Q: What surface of the target does the binder cover?

A: The target is a methylated-DNA--[protein]-cysteine S-methyltransferase from Solidesulfovibrio. The binder, a nanobody, starts on a patch of strands, a glycine-rich loop and a helix end, with charged residues at its edges. Every structure and binding effect here is computed, not measured.

Q: The target sequence is: MSSPSPTLSEMCVAKPLALGIEWGGGEVLKLRLMWSEGQEPSLATPAGEALQAALGRYVAGKEPDWPELPLSWRGVSDFSRQVLNALTRVPLGQKVSYGWLAARVGRPKAARAVGRVMAANPFPLLIPCHRVVGSSGALVGFGPGVDMKKYLLQREGA

The starting binder is: QVQLQESGGGSVQPGGSLTLSCAASGYTSSIFMQGWFRQAPGKENEGVAAIFIATGITTYADSVKGRFTISRDNAKDTVYLRMNSLKPEDTAIYYCASVGPGRRPGPSGKYWGQGTQVTVSS

Predicted complex (target, then binder):
């Protein structure tokens, strides 16, 4: 067992979703979005409790009002961070294309690179990479999987 | 309101040690985490170490695991960061931080000290 440097993990559950929180150094390193297939809730911080409540509102079809969490941006390139920040402004119920998002950050020819940013998004759901779709509406480039992306878009009326 | 006062920064050679301290005062009963963040020139702020008050659980950035130790004196609302085996890449302004349960962890839920410089150079 690793000695005095434990990672704190929390698990939010609001059927059919589960959302894992990985903490390091007082920051959220990663969110893990998944289907709730037997995970038990495991909450240890008020921030985790706030995220649990927001997830509950989300699956109930209400505005989630996601808490602002101390997210870690270490290891995230300037380009990726610009793309992810721009994405936070895409509202619930809307979709954008990879090309639109690339143009939004001043790199209109970088749609493929935007796709890689979406696949590697460390904070799915909170940063809504599921709202980025192909120009034909195709559902690709989502780390938690296409079925999850479809569910989330349907939840949001998109 | 929460006030944070850091101390213990300074200059050391690679391999050296420093201990930082941070005293919290004011309305501290709502804080759920205290910790240390750092910002090197031209770099983004990085969480270094934190302790969750209710459980005593500690977390560390991978870059400092095994070298840095965070501890807390609960009676004094004071956290310490013992830094051993310091490297040039540890050079940064170190900020004490506390985070309380706001609706959002924004300015109302997070408090910073003024920062203390740690310099590691040969």
């Amino acid at each position: 067992m690793s000695s005095p440097s434990p990672t704190l993990s929390e698990m939010c559950v609001a059927k059919p979703l589960a959302l894992g929180i990985e903490w390091g150094g007082g920051e959220v390193l990663k969110l893990r979005l998944m289907w709730s297939e037997g995970q038990e809730p495991s909450l240890a911080t008020p921030a985790g409790e706030a995220l649990q409540a927001a997830l509950g509102r989300y699956v109930a079809g209400k505005e989630p009002d996601w808490p602002e969490l101390p997210l870690s941006w270490r290891g995230v390139s300037d380009f990726s961070r610009q793309v992810l920040n721009a994405l936070t402004r895409v509202p619930l119920g809307q979709k954008v294309s990879y090309g639109w998002l690339a143009a939004r950050v001043g790199r209109p020819k970088a749609a493929r690179a935007v796709g890689r940013v979406m696949a590697a998004n460390p904070f799915p759901l909170l940063i809504p990479c599921h709202r980025v779709v192909g120009s034909s509406g195709a559902l690709v480039g989502f780390g938690p999987g296409v079925d999850m992306k479809k569910y989330l878009l349907q939840r949001e009326g998109a | 309101q929460v006030q944070l006062q850091e101390s213990g920064g300074g200059s050391v050679q690679p391999g050296g040690s420093l201990t930082l301290s941070c005293a919290a005062s004011g309305y501290t009963s709502s804080i759920f985490m205290q910790g240390w963040f750092r910002q090197a020139p031209g770099k983004e702020n990085e969480g270094v170490a934190a302790i969750f008050i209710a459980t005593g659980i500690t977390t560390y950035a991978d870059s400092v695991k095994g070298r840095f130790t965070i501890s807390r004196d609960n009676a004094k609302d004071t956290v310490y960061l013992r830094m051993n085996s310091l490297k040039p890449e540890d050079t940064a302004i170190y900020y004490c931080a506390s985070v309380g349960p706001g609706r959002r962890p924004g300015p109302s839920g997070k408090y910073w000290g003024q920062g203390t410089q740690v310099t590691v150079s040969s």

Where do they meet?

A: With each chain numbered sequentially, the binder's CDR2 residues F52, I57 and T59 cover the target's L8, W23, G24 to G26 and T45. Binder F32, in CDR1, rests on target P46 and A47, while the framework meets target E27 and R74.

Q: Should P105S bind worse than the starting design?

A: No, it is predicted to bind better, and becomes the current lead. The CDR3 proline only grazes target P67, and serine has no lasting contact. The pose shifts, so a freer backbone may help the loop settle, but the contacts don't explain the gain.

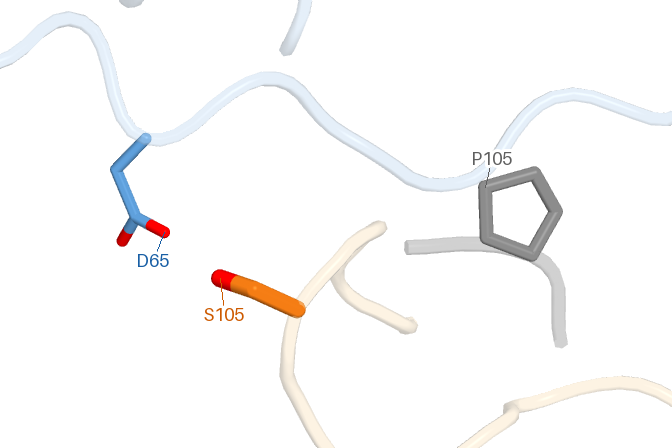
P105S near target D65, with the old binder laid onto the new pose; close-ups show old side chains gray, new ones orange and target residues blue. Dashes in these pictures mark polar contacts in a single prediction; the description keeps to bonds found in a majority of the models.

Q: After T59D, R103G and G109S, does binding go down?

A: Yes, predicted binding falls sharply. In the current lead, T59 hydrogen-bonds to the backbone of target G26, R103 forms a salt bridge with target D65, and G109's backbone bonds to target E68. The variant finds no reliable pose. Removing a positive charge and adding a negative one may suit this acidic patch poorly, but no edit is isolated.

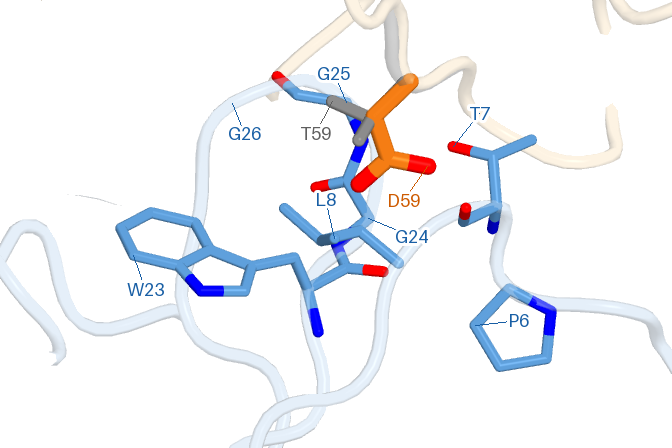
T59D by target L8, W23 and G24 to G26, laid onto the earlier pose.

Q: F32K, T55L and S108I would impair recognition. True?

A: True, predicted recognition is severely impaired, with no convincing placement of the binder. Lysine puts a charge where F32 lies against the target's nonpolar P46 and A47, and isoleucine cannot make S108's side-chain hydrogen bond to target E68. Either could matter; T55 only brushes target A44.

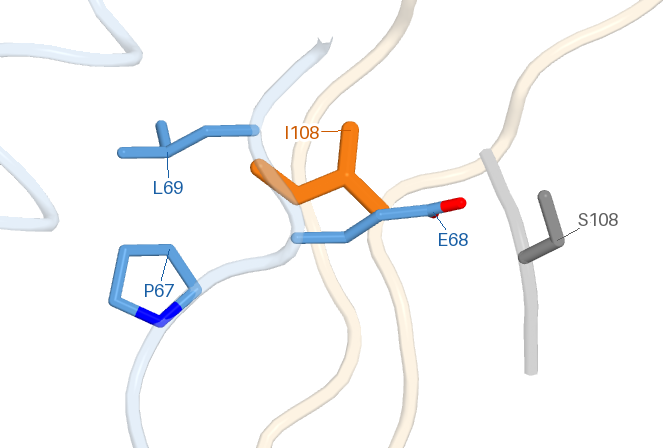
S108I by target P67, E68 and L69, laid onto the earlier pose.

Q: Would binding be better or worse after S108K alone?

A: Far worse, the prediction says, again without a trustworthy pose. Lysine might seem a natural partner for target E68, but this arrangement may depend on serine's short hydrogen bond to it. The current lead still carries only P105S.

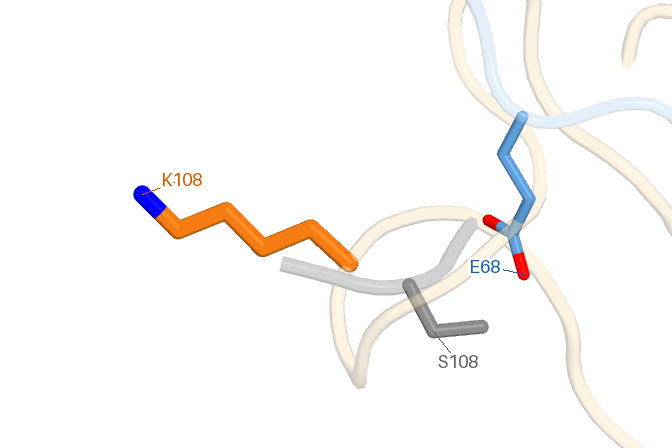
S108K by target E68, laid onto the earlier pose.

Q: Do R104L, P107F and G109Y make a better or a worse binder?

A: A far better one in the prediction, and all three enter the current lead. The pose shifts. P107 merely grazes target E68, whereas F107 bonds to it backbone to backbone and packs against target P46, A47, A50 and P67. Y109 trades glycine's bond to E68 for packing on target G26 and P70 and a hydrogen bond to G26's backbone. L104 gives up arginine's bonds to the backbones of target W66 and L126, with no replacement.

Binder Y60 and S105 also gain backbone bonds, to target G25 and E68 respectively. The two rings plausibly help by covering nonpolar surface, though the edits arrive together.

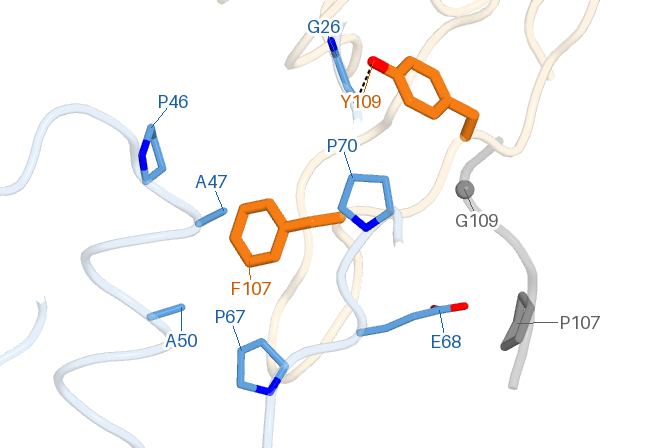
P107F and G109Y among target G26, P46, A47, E68 and P70, with the old binder laid onto the new pose.

Q: Should F32A, F52S and S105G bind worse than the current lead?

A: Yes, much worse is predicted. F52 packs on target W23 and T45, while serine only skims P46. G105 loses the backbone bond to target E68. Position 32 has no stable contact before or after in this pose. Losing F52's ring is a likely cause, though unproven.

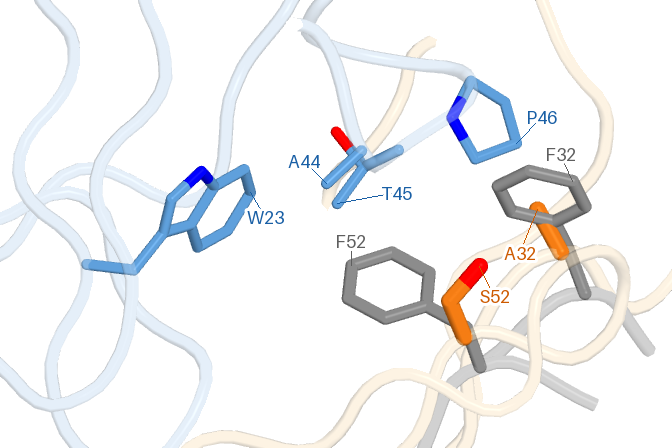
F52S and F32A with target W23, A44, T45 and P46.

Q: After S108K on this lead, does binding go down?

A: No, predicted binding stays level, and the edit is not kept. Lysine still lies against target E68, although the hydrogen bonds from positions 108 and 105 disappear. The same edit is very costly before the aromatic rings arrive, so they may make serine's bond dispensable.

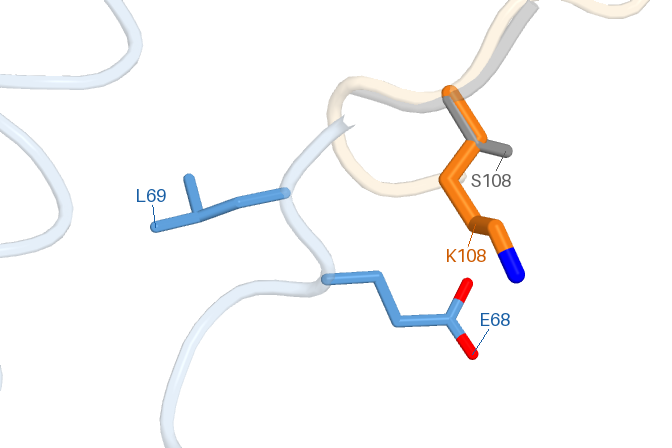
S108K beside target E68 and L69.

Q: P101L, L104R and S108A would impair recognition. True?

A: Not true; modelled recognition holds steady, and the lead is unchanged. L101 and R104, previously without lasting contacts, just reach target P46 and E68 respectively. A108 keeps the packing on E68, while the bonds from 108 and 105 go. Restoring arginine at no net cost suggests that R104L contributes little to the earlier gain.

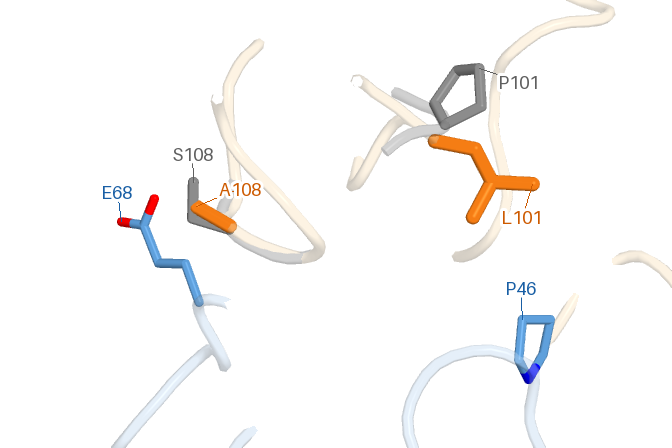
S108A and P101L with target P46 and E68.

Q: Better or worse after S105Y?

A: Neither; predicted binding is similar, so serine stays. Tyrosine loses the backbone bond to target E68 and finds no stable partner. That bond seems expendable, and a ring apparently adds little without a surface to lie on.

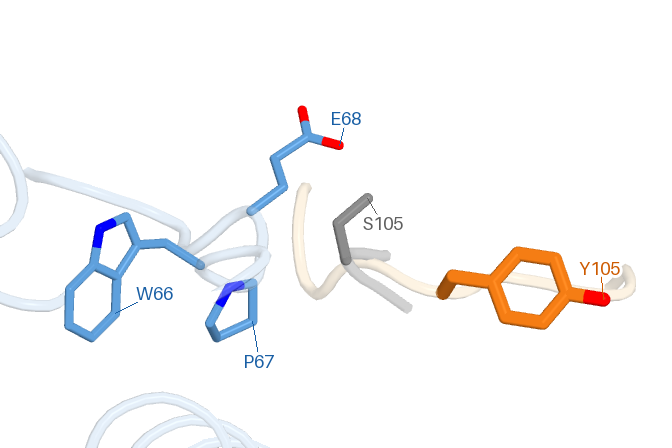
S105Y near target W66, P67 and E68.

Q: Do T59H, L104A and S105H make a better or a worse binder?

A: A worse binder, as modelled. H59 replaces threonine's bond to the backbone of target G25 with one to G26, and packs on L8, W23 and G26. H105 keeps the E68 backbone bond and adds a bond to target D65. Position 104 stays out of steady contact. These added contacts don't explain the decline.

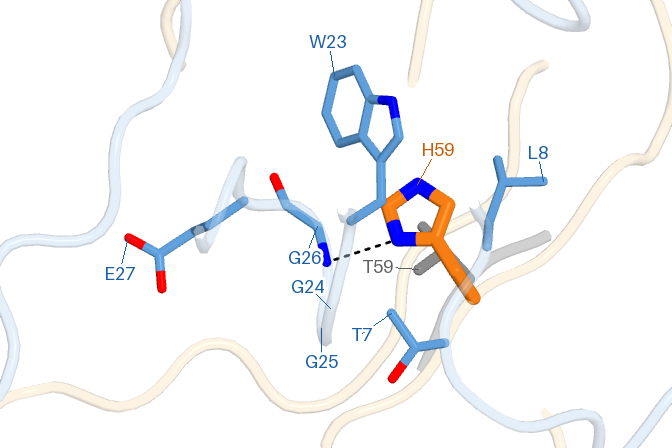
T59H among target L8, W23 and G24 to E27.

Q: Should F107I bind worse than the current lead?

A: Yes, it is expected to bind worse. Isoleucine keeps the backbone bond to target E68 and packs on A47 and P70, but loses P46, A50 and P67. Binder S105's bond to E68 also goes. This single edit suggests that greasiness is not enough: the site favors phenylalanine's broad ring.

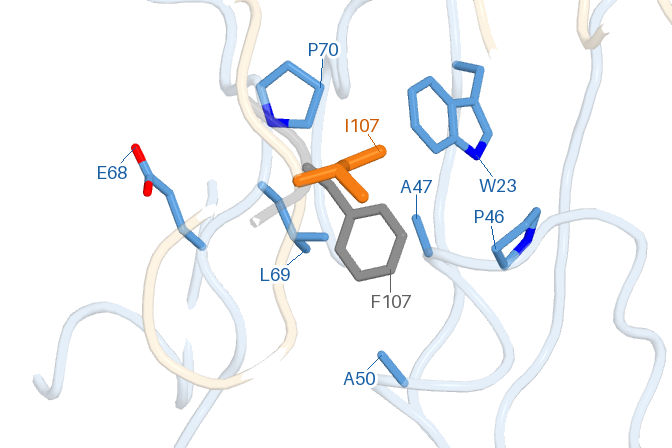
F107I among target P46, A47, A50, E68 and P70.

Q: After S105P, F107P and Y109F, does binding go down?

A: Yes, steeply in the prediction. P107 loses phenylalanine's packing and backbone bond, only brushing target W73, and P105 loses its bond to target E68. F109 retains target P70 but, lacking the hydroxyl, loses G26. Binder T59's bond to target G25 goes too, while F52 gains target P46. Given F107I, losing that ring probably contributes.

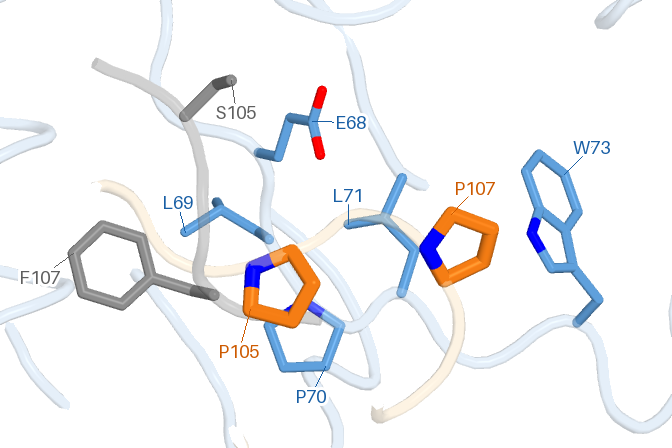
F107P and S105P by target E68 to L71 and W73, with the old binder laid onto the new pose.

Q: G100S, P101L and S108A would impair recognition. True?

A: Not true; predicted recognition stays steady, and none is kept. Positions 100 and 101 have no persistent target contact either way. A108 again packs on target E68 without the hydrogen bond, supporting the idea that this lead can spare it.

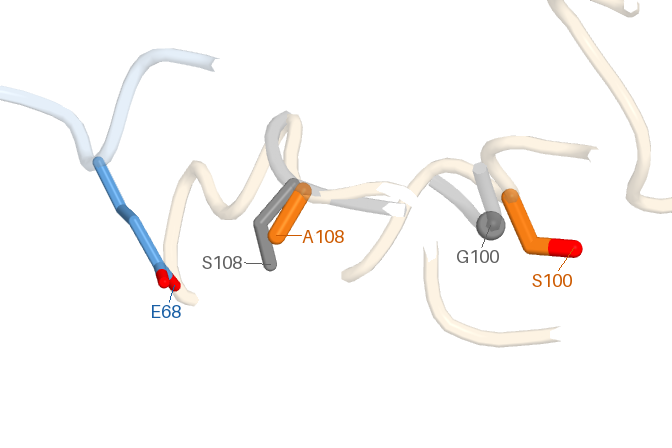
S108A and G100S with target E68.

Q: Better or worse after T59L, S105P and G106Y?

A: Better, by prediction, and this becomes the current lead. L59 exchanges the bond to the backbone of target G25 for packing on L8, W23 and G26. P105 keeps the backbone bond to target E68 and adds packing on P67. Y106 lies against E68, which glycine hardly reaches.

Elsewhere, binder M33 gains target G26, F52 swaps target W23 for P46, Y60 loses its G25 bond, and F107 loses target A50. Leucine may suit the nonpolar site better than histidine, which reaches the same residues, but neither is tested alone.

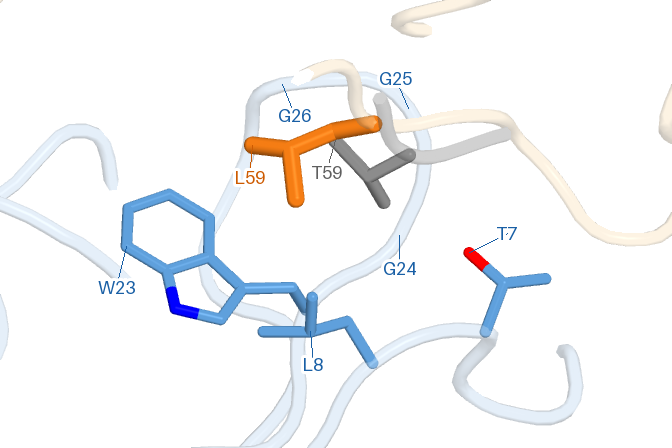
T59L among target T7, L8, W23 and G24 to G26.

Q: Does I57L make a better or a worse binder?

A: Neither; predicted binding is comparable, so isoleucine stays. I57 grazes target A44, and leucine grazes L8, A44 and T45. Binder F107 gains target A50 and P67, while M33 and L59 lose G26 and binder K65 loses target T7. The small shifts appear to cancel.

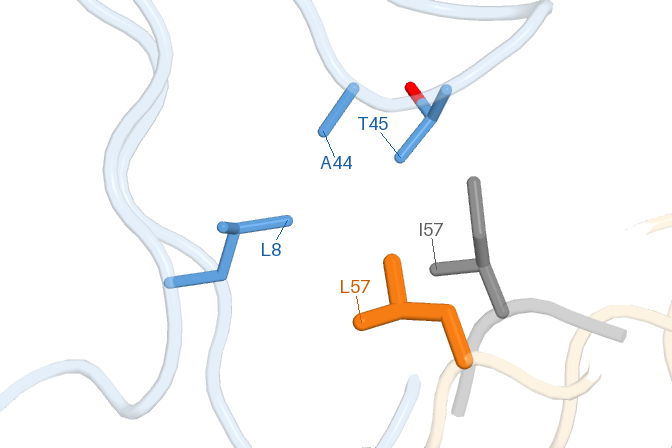
I57L near target L8, A44 and T45.

Q: Which design is best overall?

A: The one carrying T59L, R104L, G106Y, P107F and G109Y, with proline restored at 105. It has a confidently modelled interface and is predicted to bind far better than the start.

Its sequence is: QVQLQESGGGSVQPGGSLTLSCAASGYTSSIFMQGWFRQAPGKENEGVAAIFIATGITLYADSVKGRFTISRDNAKDTVYLRMNSLKPEDTAIYYCASVGPGRLPYFSYKYWGQGTQVTVSS

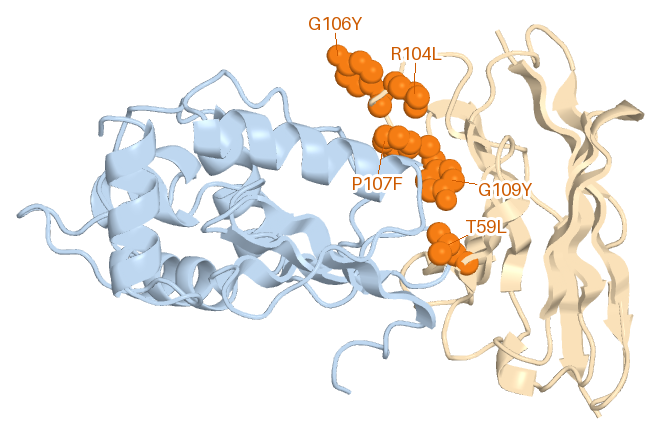
The final complex, target pale blue and binder pale orange, with side chains that differ from the start as orange spheres.

Q: What does this target want from a binder?

A: The predictions favor aromatic and nonpolar packing, supported by backbone hydrogen bonds. The clearest case is binder F107, covering target P46, A47 and L69 while bonding to E68. With evidence only from combined edits, they also favor Y109 across target G26 and P70, F52 on T45 and P46, L59 against L8 and W23, and P105 and Y106 along P67 and E68. The framework holds target T7, G25, E27 and R74.

Binder positions 57, 100, 101 and 104 look tolerant of the edits tried, as does 108 once the rings at 107 and 109 are present. The predictions argue against replacing F107 with isoleucine or proline and, less certainly, against shrinking F52 or putting aspartate or histidine at 59.